The starting design is an antibody Fv with no reliably predicted way of sitting on its target, a DUF6314 domain-containing protein, of which the sequence here may be just one domain. All structures and binding changes below are computed by a model that evaluates predicted interfaces, and none is measured.

Target: MGEFWPVPDVLAYLAGRWHATRSVRDLTGGDEGRFEGVTVFSPLARGGLLSRESGTFTWRGTARPAERTLRFLPGDAPGTADVRFADGRPFHGLDLATGHHVAEHPCAADLYRGEFTVRDADHWRTVWRVGGPAKDLLLTTDYERAGPPVTRTPGP

Starting design: VH: EVQLVQSGAEVKKPGESLKISCKGSGYTFTDDPIAWVRQMPGKGLEWMGMIDPDDSDTRYSPSFQGQVTISADKSITTAYLQWSSLKASDTAMYYCAREGEKSFYYADYWGQGTLVTVSS VL: DIVMTQTPLSSPVTLGQPASISCRSSQSLDLLGWFKGLSWLQQRPGQPPRLLIYKISDRASGVPDRFSGSGAGTDFTLKISRVEAEDVGVYYCMQTFDLPDTFGGGTKVEIK

Modelled complex:
């Protein structure tokens, strides 16, 4: 039974600290990679979240530090997000009201297709397929909540 | 200070063997791969391959697979590039470079180069 | 193998004027923002290559701030805001996104 956990407010759900485990599989050549690290979603002054991810990526046997920054801005509809790269270029929308979302992002000759699923309050997953003339990659990321931000005011 | 010091210039004849060296100092040698790069006279840079000195995992460019041997001896912090039978077309400058670990991999320190001349 | 195409082949520049070098890759060097496997090297006459820029835009230690890198996806640029005599040499882009590592063909910067 594959039941998704509804998330009516994406930004409220994502806020905080998450352990991230990612597998990367090259579907054309059979090579595999793995990321282990942390993703932190911190408030932006004008609304939204800054997503900072850092950790270690092992690709084709070579381990490297890796990091990524994304901006999760408030979306057009309440509880949704407009996800952008660090430089402000558009990436994709995100609506997890049903606990499931499919996103697409064209990039040069490649097409990125992402599937987002929420299992519960503390677990969500992404599956990205990156297809183009020279590549066919499958990236599966499992996120597990790692605890609250450094400073946190209890709510009513 | 990180340094990569290469063995001296070599003048060889076709058919001879050769092993050139790259000695690392000023860092933990087993932390970072060592790459070998060829530069033919008047030409650009060509990545030949790399070795992780920690476990001797060695990767070659397809153009150099089976043409050279890359190895390392971590007890003396030294990487090697080796030919079993040199050709005149092996005449080039050969650099070693450390592919640094602290950010994304990049060739942050380079040896001074070893000129290999192969002629009859 | 990822093909790196560099332009121009030669960039004669008046001392004190800007220079701009382009590098294009046959596939993206940035995987959904996670990797930035593009660097720039300088090779002065008679010297080994030297790292200038890594992760597309980060300057290496000791590199003057007149050097800047930019780009995303498959299109990358190295800029020298004011060329000095010591900047003469050949500049290479290098990708470390996917093995084997590959270089652009080089751009010779010279004072006209």
């Amino acid at each position: 039974m594959g039941e998704f956990w509804p998330v009516p407010d994406v930004l409220a759900y994502l806020a905080g600290r998450w352990h991230a485990t990612r597998s990367v599989r090259d579907l054309t050549g059979g090579d595999e990679g793995r990321f282990e690290g942390v993703t932190v979603f911190s408030p932006l002054a004008r609304g939204g979240l800054l997503s900072r991810e850092s950790g270690t990526f092992t690709w084709r046997g070579t381990a490297r530090p890796a990091e990524r920054t994304l901006r999760f801005l408030p979306g057009d509809a309440p509880g949704t997000a407009d996800v952008r790269f660090a430089d402000g270029r558009p990436f994709h929308g995100l609506d997890l009201a049903t606990g499931h979302h499919v996103a697409e992002h064209p990039c040069a000759a490649d097409l990125y297709r992402g599937e987002f699923t929420v299992r519960d309050a503390d677990h969500w997953r992404t599956v990205w397929r990156v297809g183009g003339p020279a590549k066919d990659l499958l990236l599966t990321t499992d996120y597990e909540r790692a605890g609250p931000p450094v400073t946190r005011t209890p709510g009513p | 200070e990180v340094q990569l010091v290469q063995s001296g210039a070599e003048v060889k004849k076709p058919g001879e063997s050769l092993k050139i060296s790259c000695k690392g100092s000023g860092y933990t040698f087993t932390d970072d791969p060592i790459a070998w790069v060829r530069q033919m006279p008047g030409k650009g840079l060509e990545w030949m391959g790399m070795i992780d000195p920690d476990d001797s995992d060695t990767r070659y460019s397809p153009s150099f697979q089976g043409q050279v041997t890359i190895s390392a001896d971590k007890s003396i912090t030294t990487a090697y590039l080796q030919w079993s039978s040199l050709k005149a077309s092996d005449t080039a400058m050969y650099y070693c470079a450390r592919e640094g670990e602290k950010s994304f991999y990049y060739a942050d320190y380079w040896g001074q180069g070893t000129l290999v001349t192969v002629s009859s | 193998d990822i093909v790196m195409t560099q332009t121009p082949l030669s960039s004669p520049v008046t001392l004190g004027q800007p220079a701009s070098i382009s590098c294009r890759s046959s596939q993206s060097l940035d995987l959904l923002g996670w990797f930035k496997g593009l660097s720039w090297l300088q090779q002065r006459p008679g010297q080994p290559p030297r790292l200038l820029i890594y992760k597309i835009s980060d300057r290496a230690s000791g590199v003057p701030d007149r050097f800047s890198g930019s780009g995303a996806g498959t299109d990358f640029t190295l800029k020298i805001s004011r060329v000095e005599a010591e900047d003469v040499g050949v500049y290479y882009c290098m990708q470390t996104f996917d093995l084997p590592d590959t270089f652009g063909g080089g751009t010779k910067v010279e004072i006209k």

Numbering runs sequentially along each chain, without an antibody numbering scheme. Binder residues carry the label VH or VL, and unlabelled residues belong to the target. Each round is compared with the incumbent, the best design so far.

Round 1 makes VH R59N in CDR-H2, and predicted binding is about the same. A long, positive side chain becomes a short, neutral amide that only grazes target Thr62. The starting design remains the incumbent.

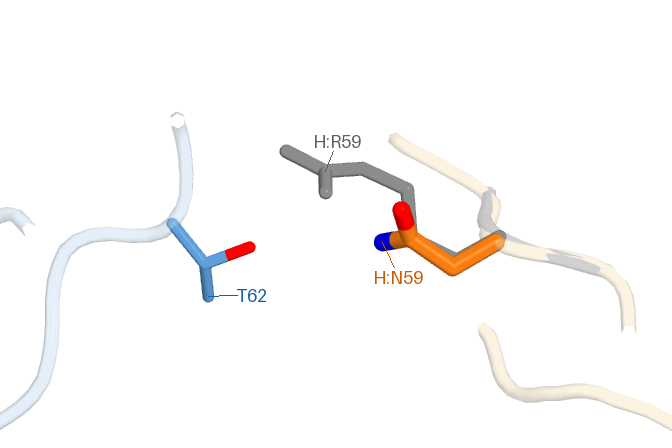
VH R59N near target Thr62, with the old binder laid onto the new pose, the old side chain gray, the new one orange and the target blue. The close-ups each come from a single predicted structure, whose polar contacts are dashed; the description keeps to bonds found in a majority of the models.

In round 2, VH D57E, also in CDR-H2, leaves predicted binding essentially unchanged. Glutamate extends the negative charge by one methylene, but neither version yields dependable contacts, and the substitution is dropped.

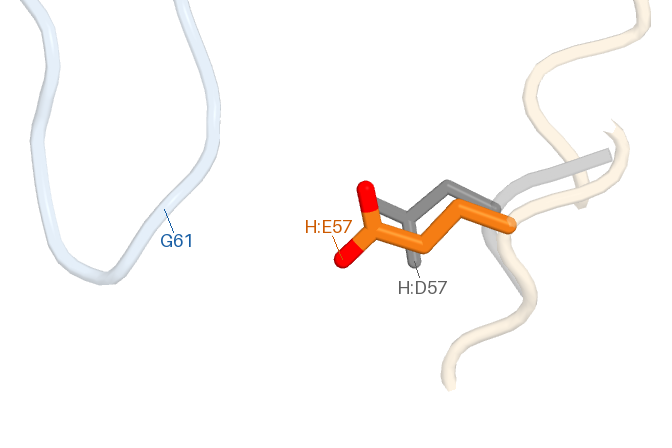
VH D57E and target Gly61, with the old binder laid onto the new pose.

Round 3 tries VH D57S, with no appreciable change in predicted binding. Serine replaces the charge with a small hydroxyl, and the pose stays uncertain. Since neither lengthening nor removing the acid matters much, this position probably contributes little, and VH Asp57 stays.

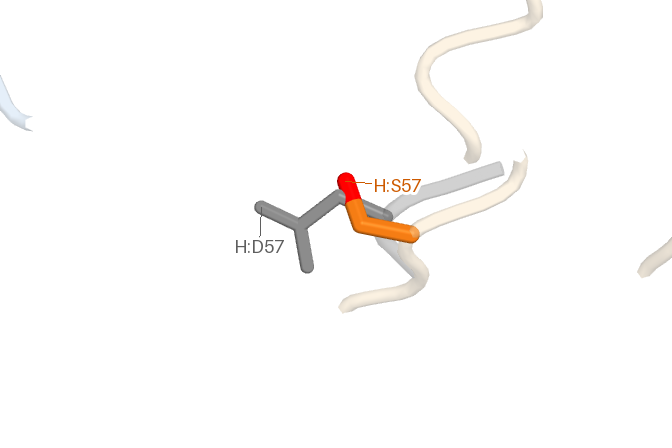
VH D57S, with the old binder laid onto the new pose and no target residue near enough to draw.

Round 4 brings VL W34N to CDR-L1, and the variant is predicted to bind more weakly. With no trustworthy pose on either side, contacts cannot explain the loss. Asparagine can still donate a hydrogen bond, so what it lacks may be the broad aromatic surface of tryptophan.

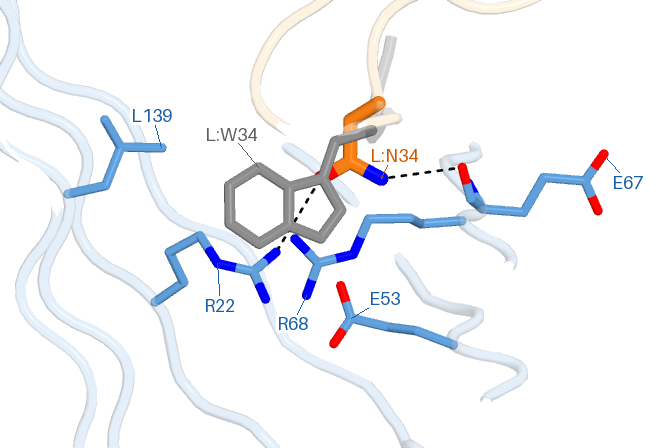
VL W34N with target Arg22, Glu53, Glu67, Arg68 and Leu139.

With VH E101W in CDR-H3, the round 5 design is predicted to bind more tightly and becomes the incumbent. The glutamate had no dependable placement, while the tryptophan brushes target Arg64. Aromatic rings pair well with arginine, although so light a contact hardly explains the whole gain.

There is now a pose to reason from. VH Phe104 and VH Tyr105 rest against Arg64, while VL Trp34 lies against Arg22, Arg68 and Leu139 and hydrogen bonds to Glu53. All of these target residues are in strands.

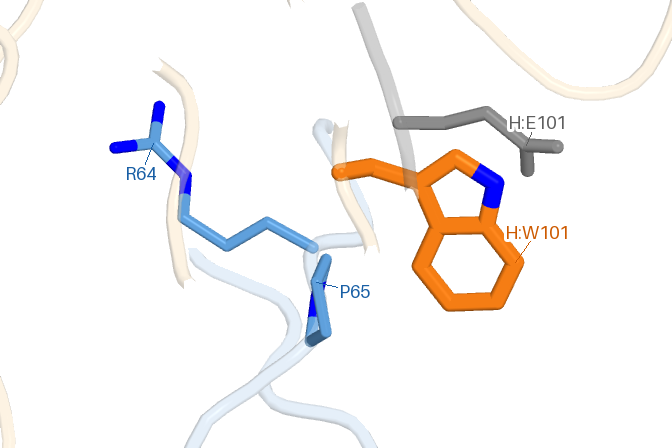
VH E101W with target Arg64 and Pro65.

Round 6 combines VL G33H and VL W34F in CDR-L1 with VL T96D in CDR-L3, and the result is predicted to bind more weakly. In the incumbent, VL Gly33 skims Glu67, Arg68 and Phe85, VL Trp34 bonds to Glu53, and VL Thr96 has no persistent partner. The variant adds bulk, removes a ring donor and introduces a charge, and its pose becomes uncertain. This round alone cannot apportion the blame.

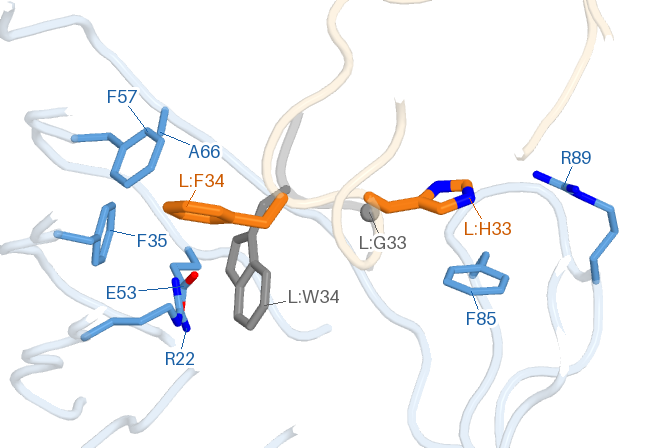
VL W34F and VL G33H with target Arg22, Phe35, Glu53, Phe57, Ala66, Phe85 and Arg89.

Round 7 takes VL W34F alone, and it too is predicted to bind more weakly. The tryptophan's packing and hydrogen bond give way to an unsettled pose. Phenylalanine is smaller and has no NH to offer Glu53, which suggests that an aromatic ring by itself is insufficient in this incumbent.

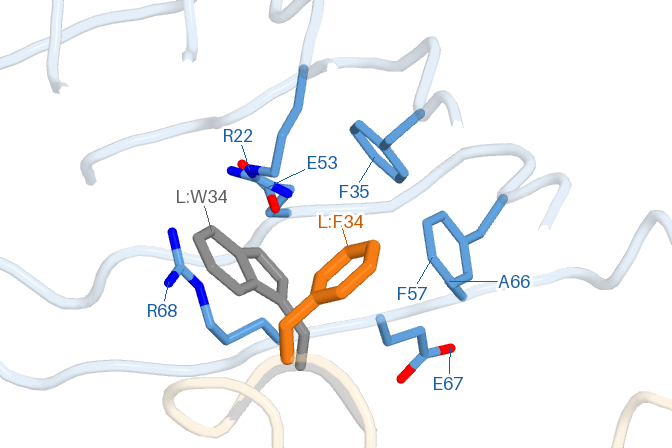
VL W34F with target Arg22, Phe35, Glu53, Phe57, Ala66, Glu67 and Arg68.

Weaker binding is also predicted for round 8, which isolates VL G33H. The glycine lay just within reach of Glu67, Arg68 and Phe85, whereas the histidine variant cannot be placed reliably. There may be too little room for a ring, or the loop may need a backbone shape that favors glycine.

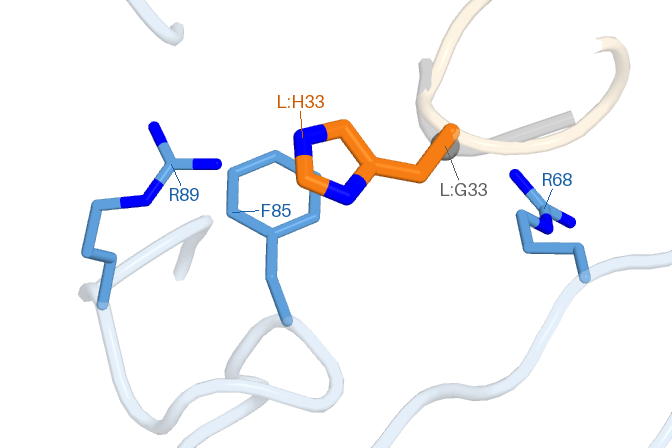
VL G33H with target Arg68, Phe85 and Arg89.

Round 9 makes VH W101D, giving a design that is predicted to bind more weakly. The light touch on Arg64 goes, along with the defined pose. One might expect an acid to suit a nearby arginine, yet both glutamate and aspartate fare worse than tryptophan here, so a large, uncharged surface seems more useful than an opposite charge.

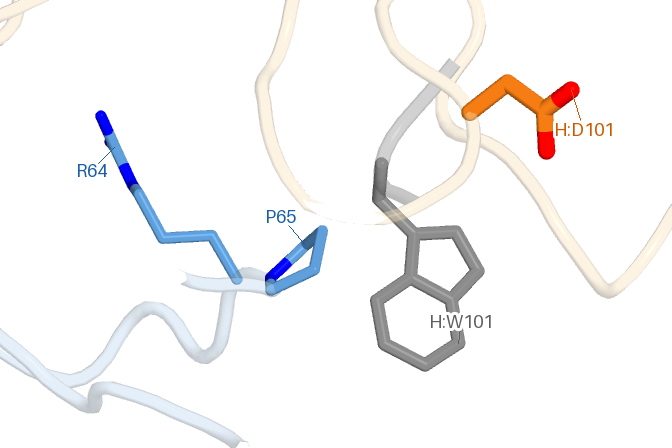
VH W101D with target Arg64 and Pro65, the variant laid onto the earlier design's pose.

In round 10, the VL W34D variant is predicted to bind far more weakly. No dependable pose replaces the tryptophan's contacts with Arg22, Glu53, Arg68 and Leu139. Aspartate has neither a ring nor a donor and would bring negative charge toward Glu53, which plausibly accounts for the size of the loss.

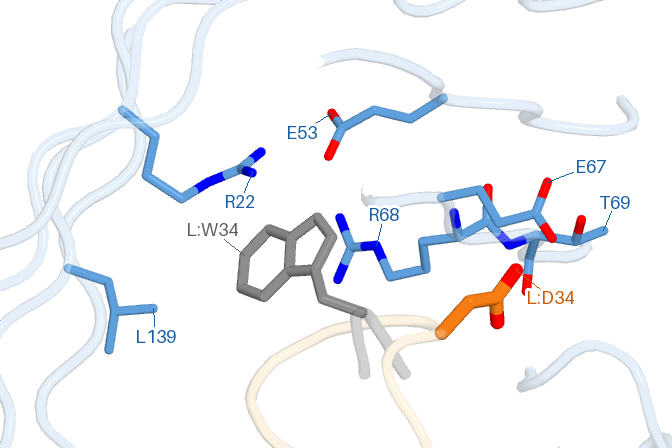
VL W34D with target Arg22, Glu53, Glu67, Arg68, Thr69 and Leu139, the variant laid onto the earlier design's pose.

Round 11 puts VH Y105E into CDR-H3, and predicted binding holds roughly level. The tyrosine leaned on Arg64, while the glutamate finds no lasting partner. Meanwhile VH Trp101 gains packing against Thr62, and VH Phe104 against Pro65 and Ala66, perhaps making up the difference. The round 5 design remains the incumbent.

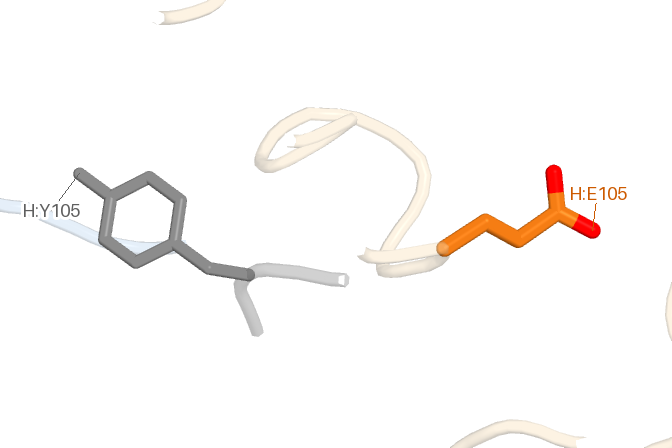
VH Y105E, with the old binder laid onto the new pose and no target residue near enough to draw.

Round 12 joins VH W101V, VH F104Y and VL G33F, and this design is predicted to bind far more weakly. Two side chains that met Arg64 change, one shrinking and the other gaining a hydroxyl, while a bulky ring replaces the glycine beside Arg68 and Phe85. The pose is no longer clear. The loss fits earlier results at VH 101 and VL 33, but no single substitution can be held responsible.

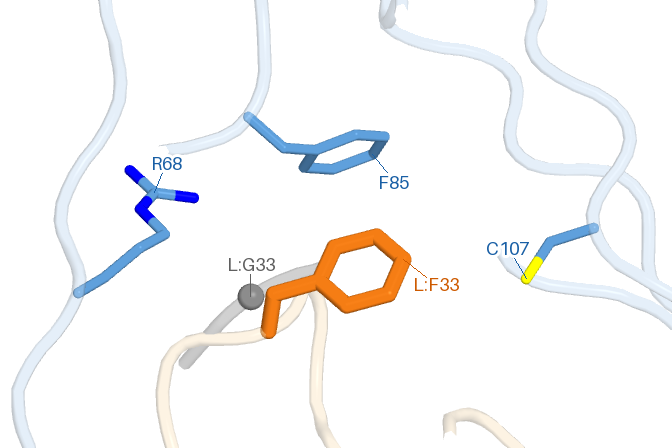
VL G33F with target Arg68, Phe85 and Cys107.

Round 13 joins VH Y105K, VL W34F and, in CDR-L3, VL D101Y, and this design is predicted to bind more tightly. All three pass into the new incumbent, and the pose shifts. VH Lys105 gives up the tyrosine's contact with Arg64, while VL Tyr101 just reaches that arginine, where the aspartate had no regular partner. VL Phe34 keeps Arg68 but trades Arg22, Leu139 and the Glu53 bond for packing against target Phe35, Phe57, Ala66 and Glu67. VH Phe104 also settles along Pro65, Ala66 and Glu67.

Notice that VL W34F was unfavorable alone. Its companions may allow a pose that accommodates it, but the gain can only be assigned to the three together.

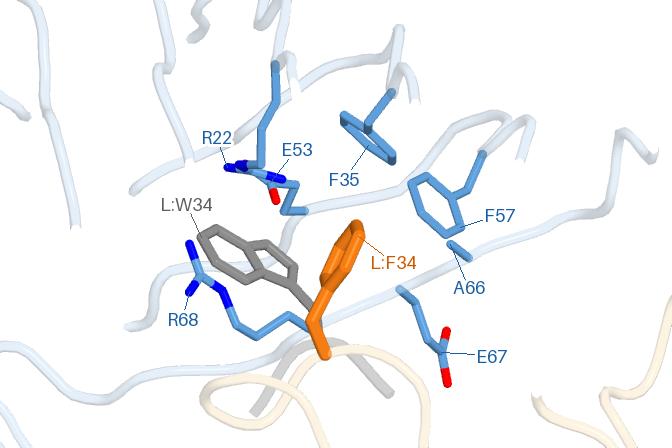
VL W34F with target Arg22, Phe35, Glu53, Phe57, Ala66, Glu67 and Arg68.

Round 14 reverses a charge in CDR-L3 with VL D98K, and much weaker binding is predicted. The aspartate lay against Arg60, in a target loop, and formed a salt bridge with it, whereas the lysine variant has no settled pose. Turning an attraction into a repulsion is the likely cause, and VL Asp98 stays.

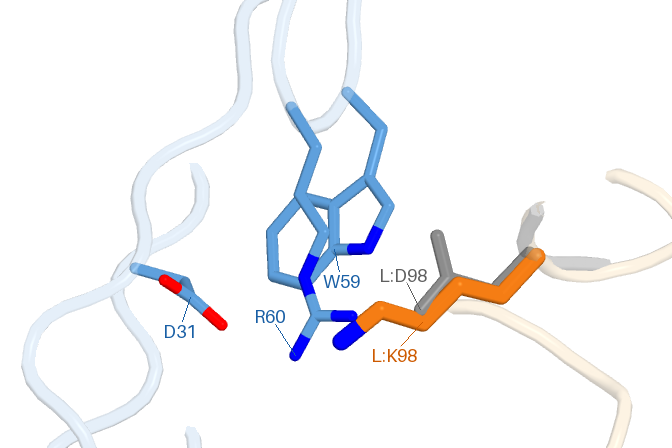
VL D98K with target Asp31, Trp59 and Arg60, the variant laid onto the earlier design's pose.

In round 15, VL F35W in CDR-L1 gives a variant predicted to bind more weakly. Tryptophan meets the same Phe57, Arg64 and Ala66 as phenylalanine did, but elsewhere in the loop VL Ser28 loses its contact with Lys135. The larger ring may fit only by displacing its own loop.

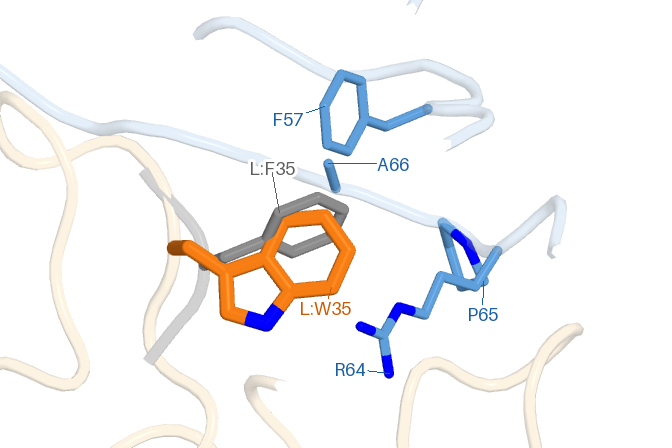
VL F35W with target Phe57, Arg64, Pro65 and Ala66.

Round 16 tries VL F35Y, which is likewise predicted to bind more weakly. Tyrosine keeps Arg64 and Ala66 but loses Phe57, and the hydrogen bond from VH Tyr106 to Arg64 disappears. Both replacements add size and a polar group, so this site appears to prefer the plain ring of VL Phe35, which is retained.

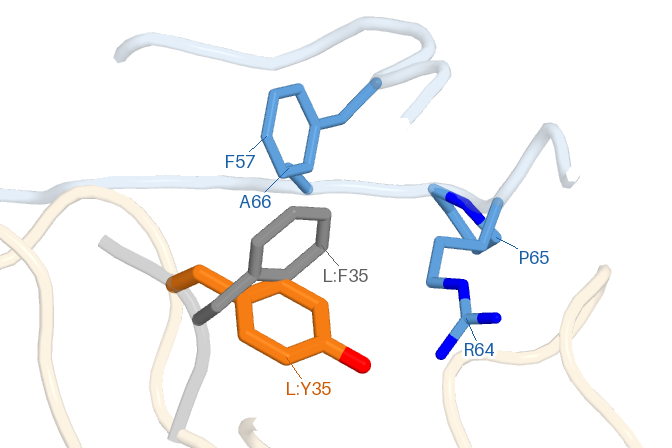
VL F35Y with target Phe57, Arg64, Pro65 and Ala66.

Round 17 makes VL F34H, and the design is predicted to bind far more tightly, becoming the incumbent. Histidine gives up the packing against target Phe35, Phe57, Ala66 and Glu67, keeps Arg68 and restores the hydrogen bond to Glu53. Elsewhere, VH Arg59 gains a hydrogen bond to the backbone of Arg60, and VL Phe97 replaces VL Ser28 in packing against Lys135.

Like tryptophan, histidine combines a flat ring with an NH donor, a pairing that asparagine, aspartate and phenylalanine all lack. That pairing is a reasonable explanation for the pattern at VL 34, though the adjustments elsewhere may contribute.

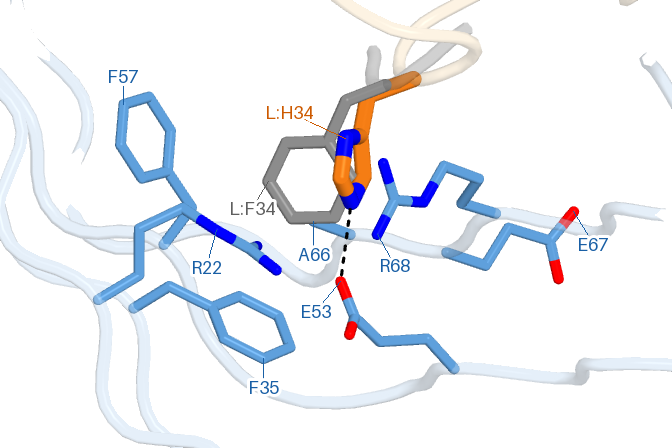
VL F34H with target Arg22, Phe35, Glu53, Phe57, Ala66, Glu67 and Arg68.

The round 17 design is the best overall, differing from the start by VH E101W, VH Y105K, VL W34H and VL D101Y. It is predicted to bind far more tightly than the starting design, with moderate confidence in the modelled interface.

Final design: VH: EVQLVQSGAEVKKPGESLKISCKGSGYTFTDDPIAWVRQMPGKGLEWMGMIDPDDSDTRYSPSFQGQVTISADKSITTAYLQWSSLKASDTAMYYCAREGWKSFKYADYWGQGTLVTVSS VL: DIVMTQTPLSSPVTLGQPASISCRSSQSLDLLGHFKGLSWLQQRPGQPPRLLIYKISDRASGVPDRFSGSGAGTDFTLKISRVEAEDVGVYYCMQTFDLPYTFGGGTKVEIK

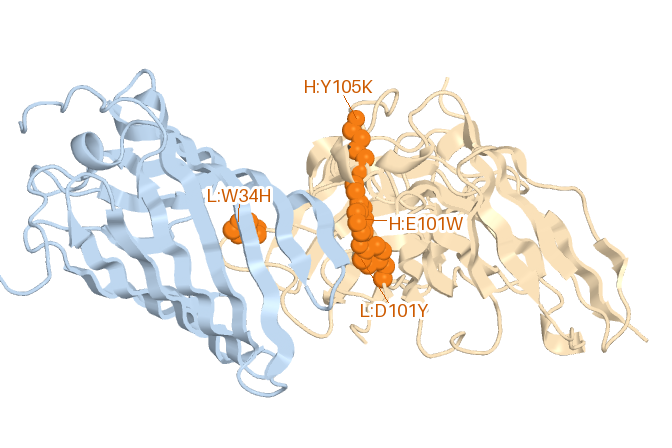
The whole final complex, with the target pale blue, the binder pale orange and the side chains that differ from the start as orange spheres.

For this target, the predictions favor a binder that covers the strand from Thr62 to Arg68 with aromatic side chains. VH Trp101 lies along Thr62 to Pro65, VH Phe104 continues to Glu67, and VL Phe35 meets Phe57, Arg64 and Ala66. Target Arg64 is a hub for hydrogen bonds, involving VH Tyr106, VL Tyr101 and the backbones of VL Thr96 and VL Phe97. Nearby, VL Leu31 and VL Leu32 between them cover a hydrophobic patch of Tyr112, Trp128, Val130, Leu137 and Leu139, although neither leucine is tested by substitution.

Around this packing, the predictions favor matched polar partners. The best supported are a ring that can donate a hydrogen bond to Glu53 at VL 34, and an acid facing Arg60 at VL 98. The final model also pairs VL Lys55 with Glu67 in a salt bridge, and shows hydrogen bonds from VL Asp30 to Tyr112 and Lys135 and from VH Arg59 to the stretch from Arg60 to Thr62.

VH 57 and VH 105 appear tolerant of the changes tried. The predictions disfavor acids at VH 101 or VL 34, a positive charge at VL 98, bulky replacements for VL Gly33, and larger or more polar rings in place of VL Phe35.